User: A phenylalanine sits among the acidic side chains of one helix in my target, a bacterial PqqD family protein. What does a nanobody need to bind there?

Target: MEQYPLKSKDTAHRTLGEEAVVVNFQSSFFYHLNPVGTFIWEHCDGEHTVAQIAAALTAEYQVTTQEAAQDCRQFIGELVTEGLLNWRSPRES

Starting nanobody: EVQLVESGGGLVQTGDSLRLSCAASGSLSRRAIWAWFRQAPGKQRELVARVGPFDELQYADFAKVRFTISRDTAKQTVYLQMSSLRPEDTAVYYCAVRDGSDEYWGQGTQVTVSS

The predicted pose of the binder on its target:
Amino acid sequence: MEQYPLKSKDTAHRTLGEEAVVVNFQSSFFYHLNPVGTFIWEHCDGEHTVAQIAAALTAEYQVTTQEAAQDCRQFIGELVTEGLLNWRSPRES
Amino acid sequence: EVQLVESGGGLVQTGDSLRLSCAASGSLSRRAIWAWFRQAPGKQRELVARVGPFDELQYADFAKVRFTISRDTAKQTVYLQMSSLRPEDTAVYYCAVRDGSDEYWGQGTQVTVSS
Repeated sequence: MEQYPLKSKDTAHRTLGEEAVVVNFQSSFFYHLNPVGTFIWEHCDGEHTVAQIAAALTAEYQVTTQEAAQDCRQFIGELVTEGLLNWRSPRES
Repeated sequence: EVQLVESGGGLVQTGDSLRLSCAASGSLSRRAIWAWFRQAPGKQRELVARVGPFDELQYADFAKVRFTISRDTAKQTVYLQMSSLRPEDTAVYYCAVRDGSDEYWGQGTQVTVSS
């Protein structure tokens, strides 16, 4: 998949140790991400595809490539639904 | 068939702590989403805290400092640790679980915080 997750402008976040705290200004909900989720979140800069983030996750943690790809896609999708991330489209051909 | 049973509610004073528990009977997937909601008299039910399918935690603004949600997967139980309780926290607290397309609710446990 060639989608690039990007942190929403409507969020504020801070990482304390290995865990991020994120606030959605639209909903006022507060999110606490565990270390794996924080790793994924920190790579959501609009410059990494989901596949690249999954590869980085496999290199950092003891997870299979298949688990990393599946979990990254589903986790990022949940955060998009919650308004924390947006999809940045690749440039048109 | 899944049933949710809340416990731990009661009458406490301002500044006290309470720990709510919600245990599920029956089998839930590890990707189930667990949440606490509350409803005060005359108000709409509102989300307090949620544990997502990948252990991400979500809190309402009023809960983010004073409340902690956690889950024990082996016991199929979710907890809400409430500290520094205030009279405005008085409500019926409901446990909810979504597992795929299935949604389950507990009967609620009353929390009353006196001044």

Reply: The structures and binding outcomes here all come from computational prediction, not measurement. Numbering runs sequentially along each chain, with no antibody scheme.

That residue is target Phe75, on a helix with Asp71, Gln74, Glu78 and Glu82. Binder Phe54 in CDR2 rests against it, while binder Arg31 and Arg50 form salt bridges to Asp71 and Glu78, respectively. Alongside, binder Leu57 and Tyr59 pair backbones with a target strand at His32 and Phe30. Each variant is compared with the parent, the best design so far.

User: Does p.Pro53Ile bring about stronger binding than the starting design has?

Reply: Yes, much stronger binding is predicted. This CDR2 position trades proline's contact with target Glu78 for isoleucine's with Asp71. Elsewhere, binder Arg30 gains a salt bridge to target Glu67, binder Ile33 meets Glu78, and binder Phe54 reaches Ile40. Removing proline's backbone constraint may let the loops settle against the helix. This variant becomes the parent.

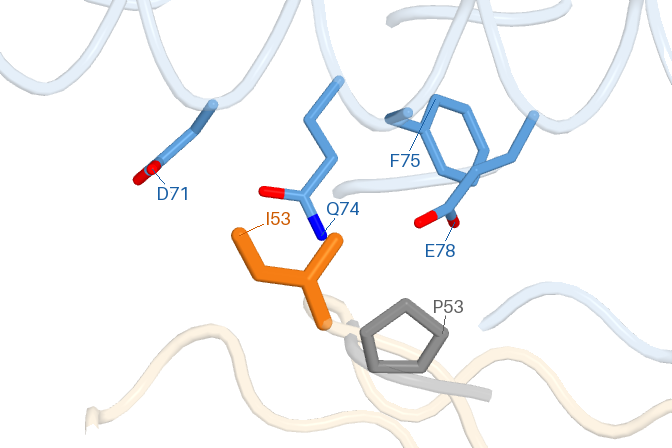
The p.Pro53Ile site, with the old side chain in gray, the new in orange, and target Asp71, Gln74, Phe75 and Glu78 in blue. Throughout, dashed lines are the polar contacts of just the one model drawn; the text counts only contacts that most of the models share.

User: Would you expect p.Arg50Thr + p.Asp55Asn to loosen the binder's hold?

Reply: Yes, the predicted hold loosens greatly. In the parent's CDR2, Arg50 only grazes target Glu78 and Glu82, and Asp55 grazes His32 and Asn34. The variant cannot be placed reliably, so its contacts are unknown. Losing a positive charge near the glutamates may matter, but neither mutation is tested alone.

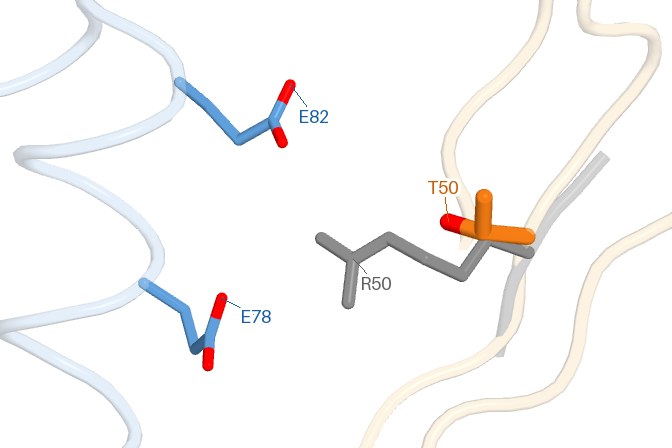
The p.Arg50Thr site with target Glu78 and Glu82.

User: Quick sanity check on p.Arg30Gln + p.Ile33Ser: gain, loss, or wash?

Reply: A large predicted loss. In CDR1, Arg30 forms salt bridges with target Glu67 and Asp71, and Ile33 lies against Glu78. Neither replacement keeps a steady contact. Binder Arg98 also loses its salt bridge to Glu78, although binder Ile53 picks up Gln74. Poorer charge pairing with the acidic helix is a plausible cause, with the blame undivided between the mutations.

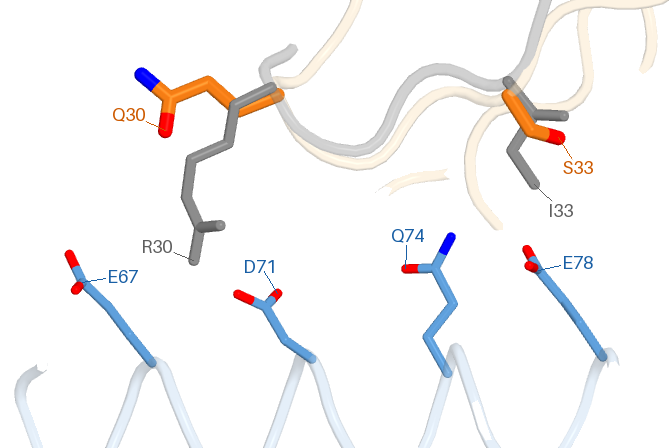
The p.Arg30Gln + p.Ile33Ser sites with target Glu67, Asp71, Gln74 and Glu78.

User: Hypothetically, would p.Arg31Gln make binding worse or better?

Reply: Worse, by prediction. Arg31 in CDR1 lies along target Gln70 and Gln74, hydrogen bonds with both, and forms a salt bridge with Asp71. Glutamine keeps the packing, but its polar contact is just a hydrogen bond to Asp71. Binder Arg30 loses its bridge to Glu67, while binder Ile53 gains Gln74. In this parent, the cost may come from weaker electrostatics across the loop.

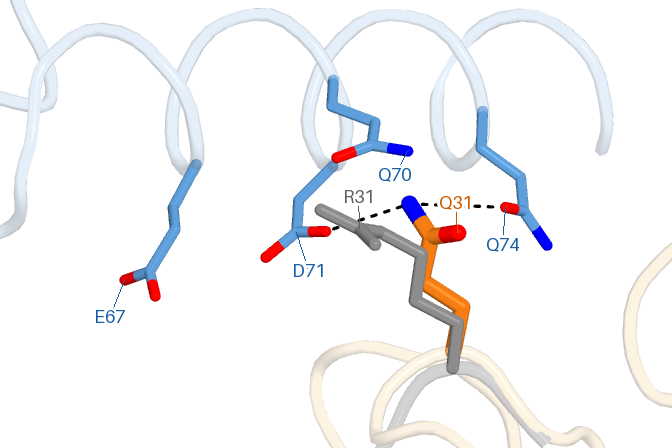
The p.Arg31Gln site with target Glu67, Gln70, Asp71 and Gln74.

User: Does p.Arg30Asn give stronger binding than the parent's?

Reply: No, computed binding weakens. The salt bridges to target Glu67 and Asp71 disappear, and asparagine finds no lasting partner, though binder Ile53 again meets Gln74. A short, neutral side chain probably lacks both the reach and the charge these acids favor.

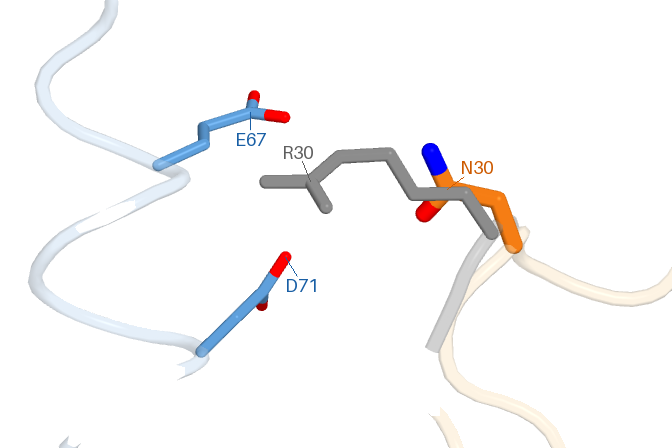
The p.Arg30Asn site with target Glu67 and Asp71.

User: Would you expect p.Ile33Leu + p.Leu57Tyr to loosen the hold?

Reply: Yes, the modelled hold is far looser. In the parent, Ile33 touches target Glu78 and Leu57 pairs its backbone with His32. The variant has no dependable docked arrangement, so contacts cannot show whether the altered branching or the larger ring is responsible.

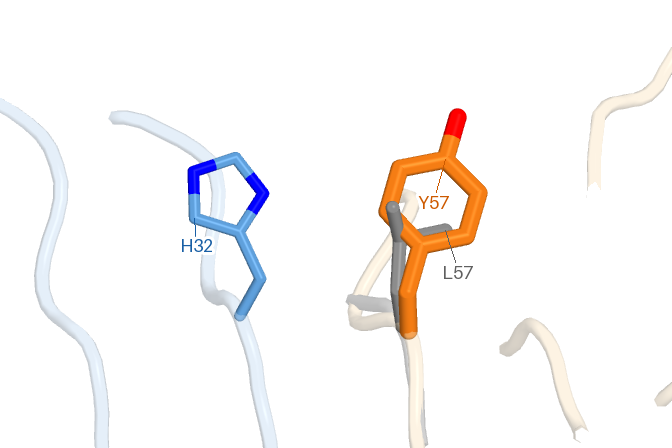
The p.Leu57Tyr site with target His32.

User: A quick check on p.Phe54Gly: gain, loss, or wash?

Reply: A heavy loss in the prediction. Binder Phe54 nestles among target Val36, Ile40, Asp71 and Phe75, and its backbone hydrogen bonds to Asn34. With glycine, no trustworthy placement emerges. Removing the side chain probably empties a largely hydrophobic pocket, and it may also make the loop more flexible.

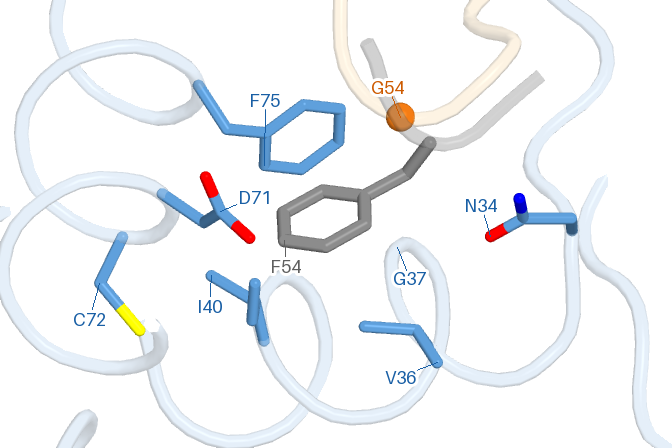
The p.Phe54Gly site with target Asn34, Val36, Ile40, Asp71 and Phe75.

User: Would p.Gly52Phe make this a worse binder or a better one?

Reply: Better, as computed. Gly52 in CDR2 has no persistent target contact, whereas phenylalanine reaches Tyr31 on the target strand and Glu78 and Glu82 on the helix. The ring likely fills space between them, against tyrosine and the glutamates' carbon chains. Binder Ile53 also gains Phe75, and binder Glu56 meets Gly37 and hydrogen bonds to its backbone. Although binder Arg30 loses its bridge to Glu67, this becomes the parent.

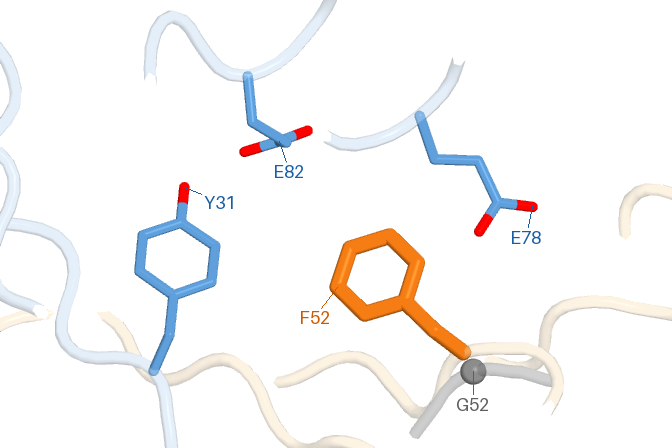
The p.Gly52Phe site with target Tyr31, Glu78 and Glu82.

User: Does p.Phe54Ala strengthen binding over that new parent?

Reply: No, predicted binding weakens sharply. Alanine keeps the backbone hydrogen bond to target Asn34 but gives up Val36, Ile40, Asp71 and Phe75, while binder Ile53 gains Gln74. Since the backbone bond survives, the loss points to a need for nonpolar bulk beyond a methyl group.

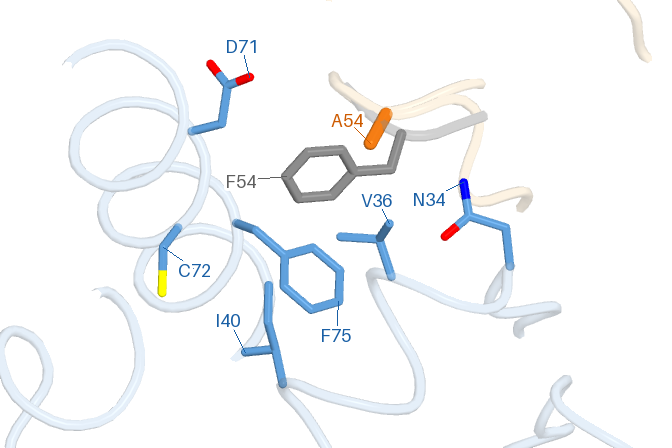
The p.Phe54Ala site with target Asn34, Val36, Ile40, Asp71 and Phe75.

User: Should I expect p.Ile33Val + p.Phe54Leu to loosen the hold?

Reply: No, it tightens the predicted hold. Binder Val33 only brushes target Gln74 and Glu78, where isoleucine rests against Glu78. Binder Leu54 keeps the bond to Asn34 and the packing with Asp71 and Phe75, but leaves Val36 and Ile40. Binder Ile53 gains Gln74, and binder Glu56 gains a hydrogen bond to Asn34.

Leucine apparently supplies enough bulk without a ring, though neither mutation can be credited alone. Both pass into the parent.

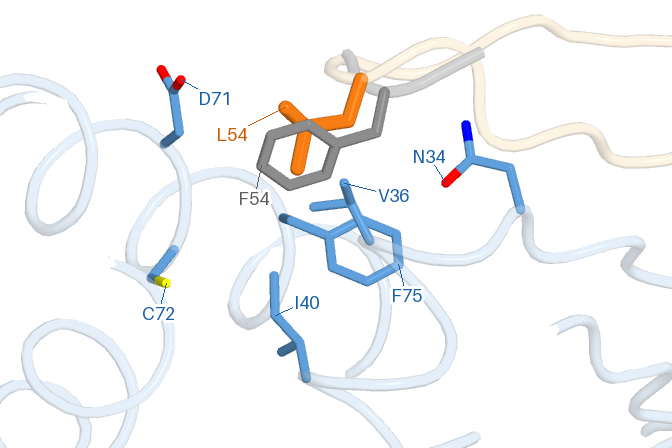
The p.Phe54Leu site with target Asn34, Val36, Ile40, Asp71 and Phe75.

User: Gain, loss, or wash for p.Val33Ala + p.Leu57Ile?

Reply: A large computed loss. Alanine drops valine's faint contact with target Gln74 and Glu78. Binder Ile57 retains the backbone pairing with His32, but neighboring Glu56 loses its hydrogen bonds to target Asn34. Branching close to the backbone might disturb that stretch, or alanine might leave CDR1 poorly supported; this variant cannot separate the two.

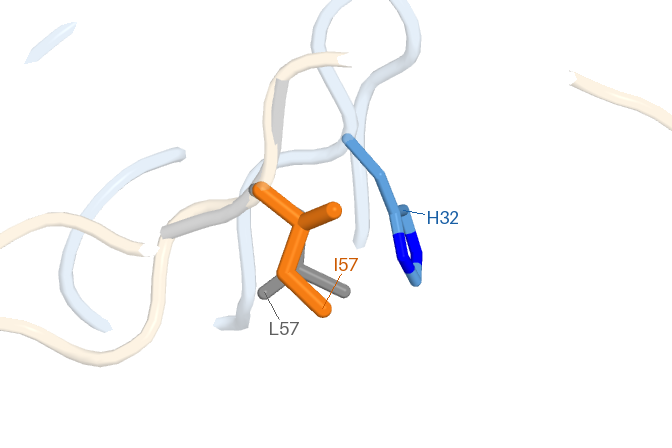
The p.Leu57Ile site with target His32.

User: Hypothetically, is binding worse or better with p.Glu56Asp + p.Leu57Gly?

Reply: Far worse, by prediction. Binder Glu56 lies against target Leu33, Gly37 and Phe75 and hydrogen bonds with Asn34 and Gly37. The shorter aspartate instead touches Asn34, pairs backbones with His32, and sits near the like charge of target Glu19. Gly57 keeps its backbone bond to His32.

The surrounding contacts shift too. Binder Phe52 trades Tyr31 and Glu82 for Phe75, which binder Ile53 loses, while binder Leu54 pairs backbones with Asn34 and binder Asp55 meets Leu33. Charge repulsion and glycine's flexibility could each contribute.

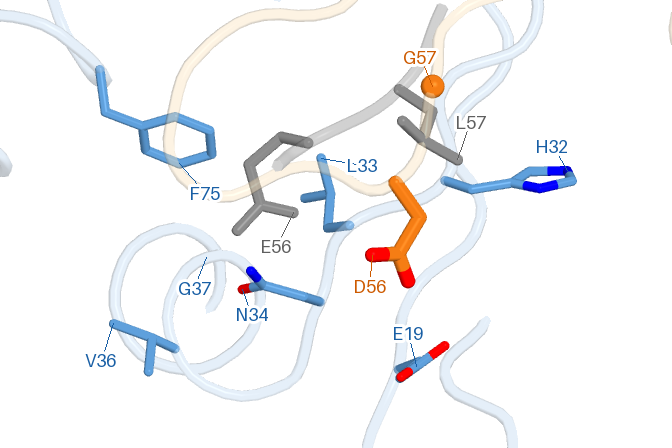
The p.Glu56Asp + p.Leu57Gly sites with target Glu19, His32, Leu33, Asn34, Gly37 and Phe75.

User: Does p.Glu56Gly bring about stronger binding?

Reply: No; predicted binding roughly matches the parent's, and the parent stays. Glycine gives up glutamate's packing and its hydrogen bonds with target Asn34 and Gly37, merely skimming His32 and Leu33. Those bonds may add little overall, perhaps because burying a charge costs about as much as they return. Their loss alone therefore seems unlikely to explain the previous two outcomes.

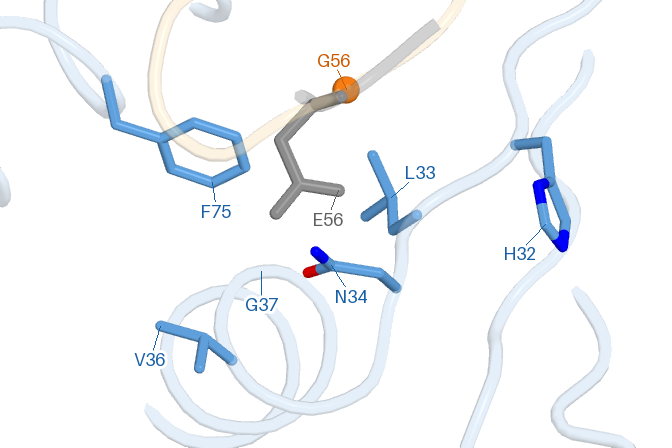
The p.Glu56Gly site with target His32, Leu33, Asn34, Gly37 and Phe75.

User: Would you expect p.Arg31Lys to loosen the grip?

Reply: No, the modelled grip is about unchanged. Lysine keeps the packing and backbone hydrogen bond with target Gln74, but lacks arginine's contacts with Gln70 and its salt bridge to Asp71. Binder Tyr59 gains contact with His32. That salt bridge looks dispensable here, though the parent keeps arginine.

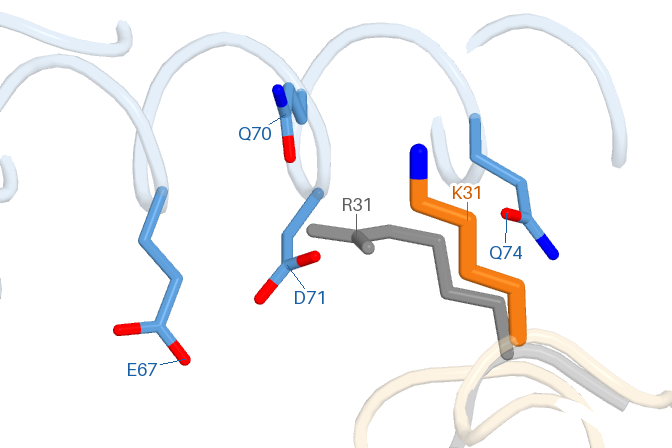
The p.Arg31Lys site with target Glu67, Gln70, Asp71 and Gln74.

User: Sanity check on p.Arg31Thr: gain, loss, or wash?

Reply: A predicted wash, so the parent stands. Of arginine's contacts, threonine retains only the backbone hydrogen bond to target Gln74, while binder Arg30 comes against Glu67. Lysine and threonine both keep that backbone bond and glutamine does not, so it may matter more than charge. Glutamine is judged on an earlier parent, however, which limits the comparison.

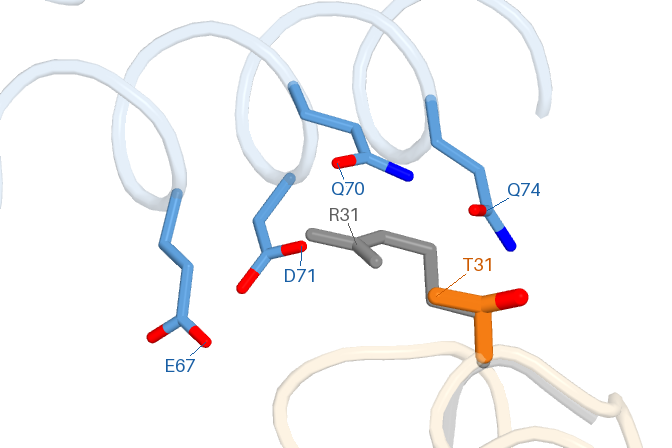
The p.Arg31Thr site with target Glu67, Gln70, Asp71 and Gln74.

User: Would p.Gln58Ile leave binding worse or better?

Reply: Much worse, as modelled. Gln58 in CDR2 rests against target Phe29 and Tyr31 and hydrogen bonds to Tyr31 and Glu82. Isoleucine touches the same residues, but its side chain cannot hydrogen bond. Binder Phe52 also loses Tyr31, and binder Glu56 loses a bond to Asn34. The amide probably satisfies polar groups where strand and helix meet.

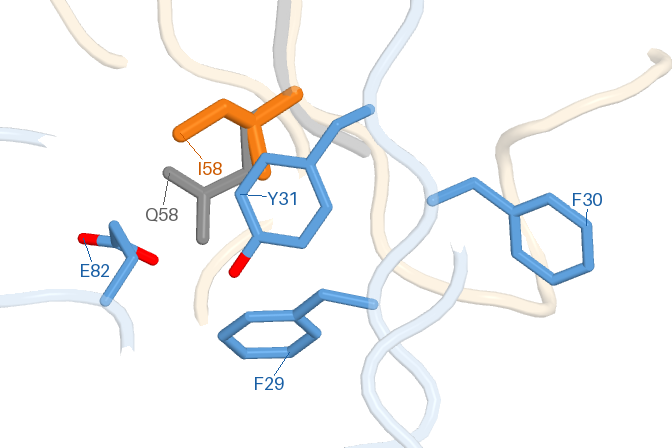
The p.Gln58Ile site with target Phe29, Phe30, Tyr31 and Glu82.

User: Does p.Ile53Trp produce stronger binding than the parent's?

Reply: No, binding is expected to weaken greatly. Tryptophan keeps isoleucine's contacts with target Asp71 and Gln74 and adds a hydrogen bond to Glu78, but loses Phe75. Binder Arg50 loses its salt bridge to Glu82, binder Phe52 leaves Tyr31, and binder Arg31 bonds to Gln74 by its side chain instead of its backbone. The large ring may push its neighbors out of position.

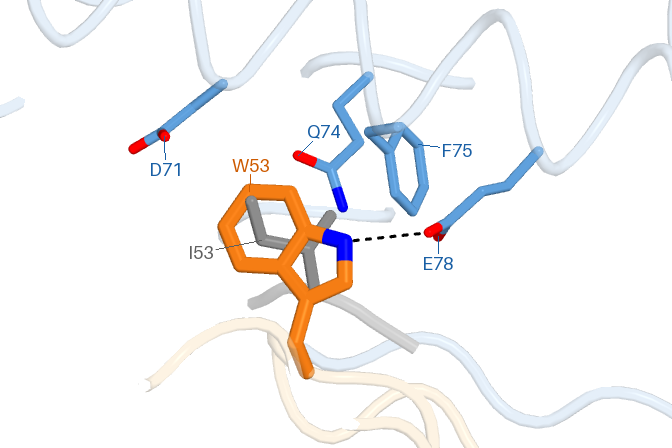
The p.Ile53Trp site with target Asp71, Gln74, Phe75 and Glu78.

User: Which design comes out best overall?

Reply: The one carrying p.Ile33Val + p.Gly52Phe + p.Pro53Ile + p.Phe54Leu. It is predicted to bind far better than the start, with a confidently modelled interface.

Its sequence: EVQLVESGGGLVQTGDSLRLSCAASGSLSRRAVWAWFRQAPGKQRELVARVFILDELQYADFAKVRFTISRDTAKQTVYLQMSSLRPEDTAVYYCAVRDGSDEYWGQGTQVTVSS

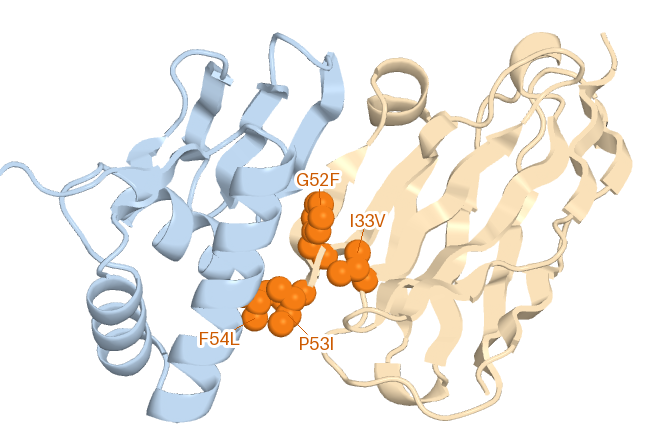
The whole final complex, with the target in pale blue, the binder in pale orange, and side chains that differ from the start as orange spheres.

User: So what does this target want from a binder?

Reply: The predictions favor a hydrophobic CDR2 patch of well-matched size. Binder Phe52 spans target Tyr31 and the helix, while Ile53 and a substantial nonpolar residue at 54, leucine or phenylalanine, cover target Asp71 and Phe75.

Around that patch, they favor binder Gln58 for hydrogen bonds to target Tyr31 and Glu82, and Arg30 facing Asp71. Binder Arg50 near Glu82 and Leu57 also look worth keeping, though that evidence comes from paired mutations. The backbones of binder positions 57 and 59 pair with the target strand, and framework residues cover its Phe29 and Phe30. There is more freedom at binder position 31, which accepts lysine or threonine, and at 56, which accepts glycine.

In the binder, the predictions argue against glycine or alanine at 54, proline or tryptophan at 53, a short neutral residue at 30, and isoleucine in place of the amide at 58.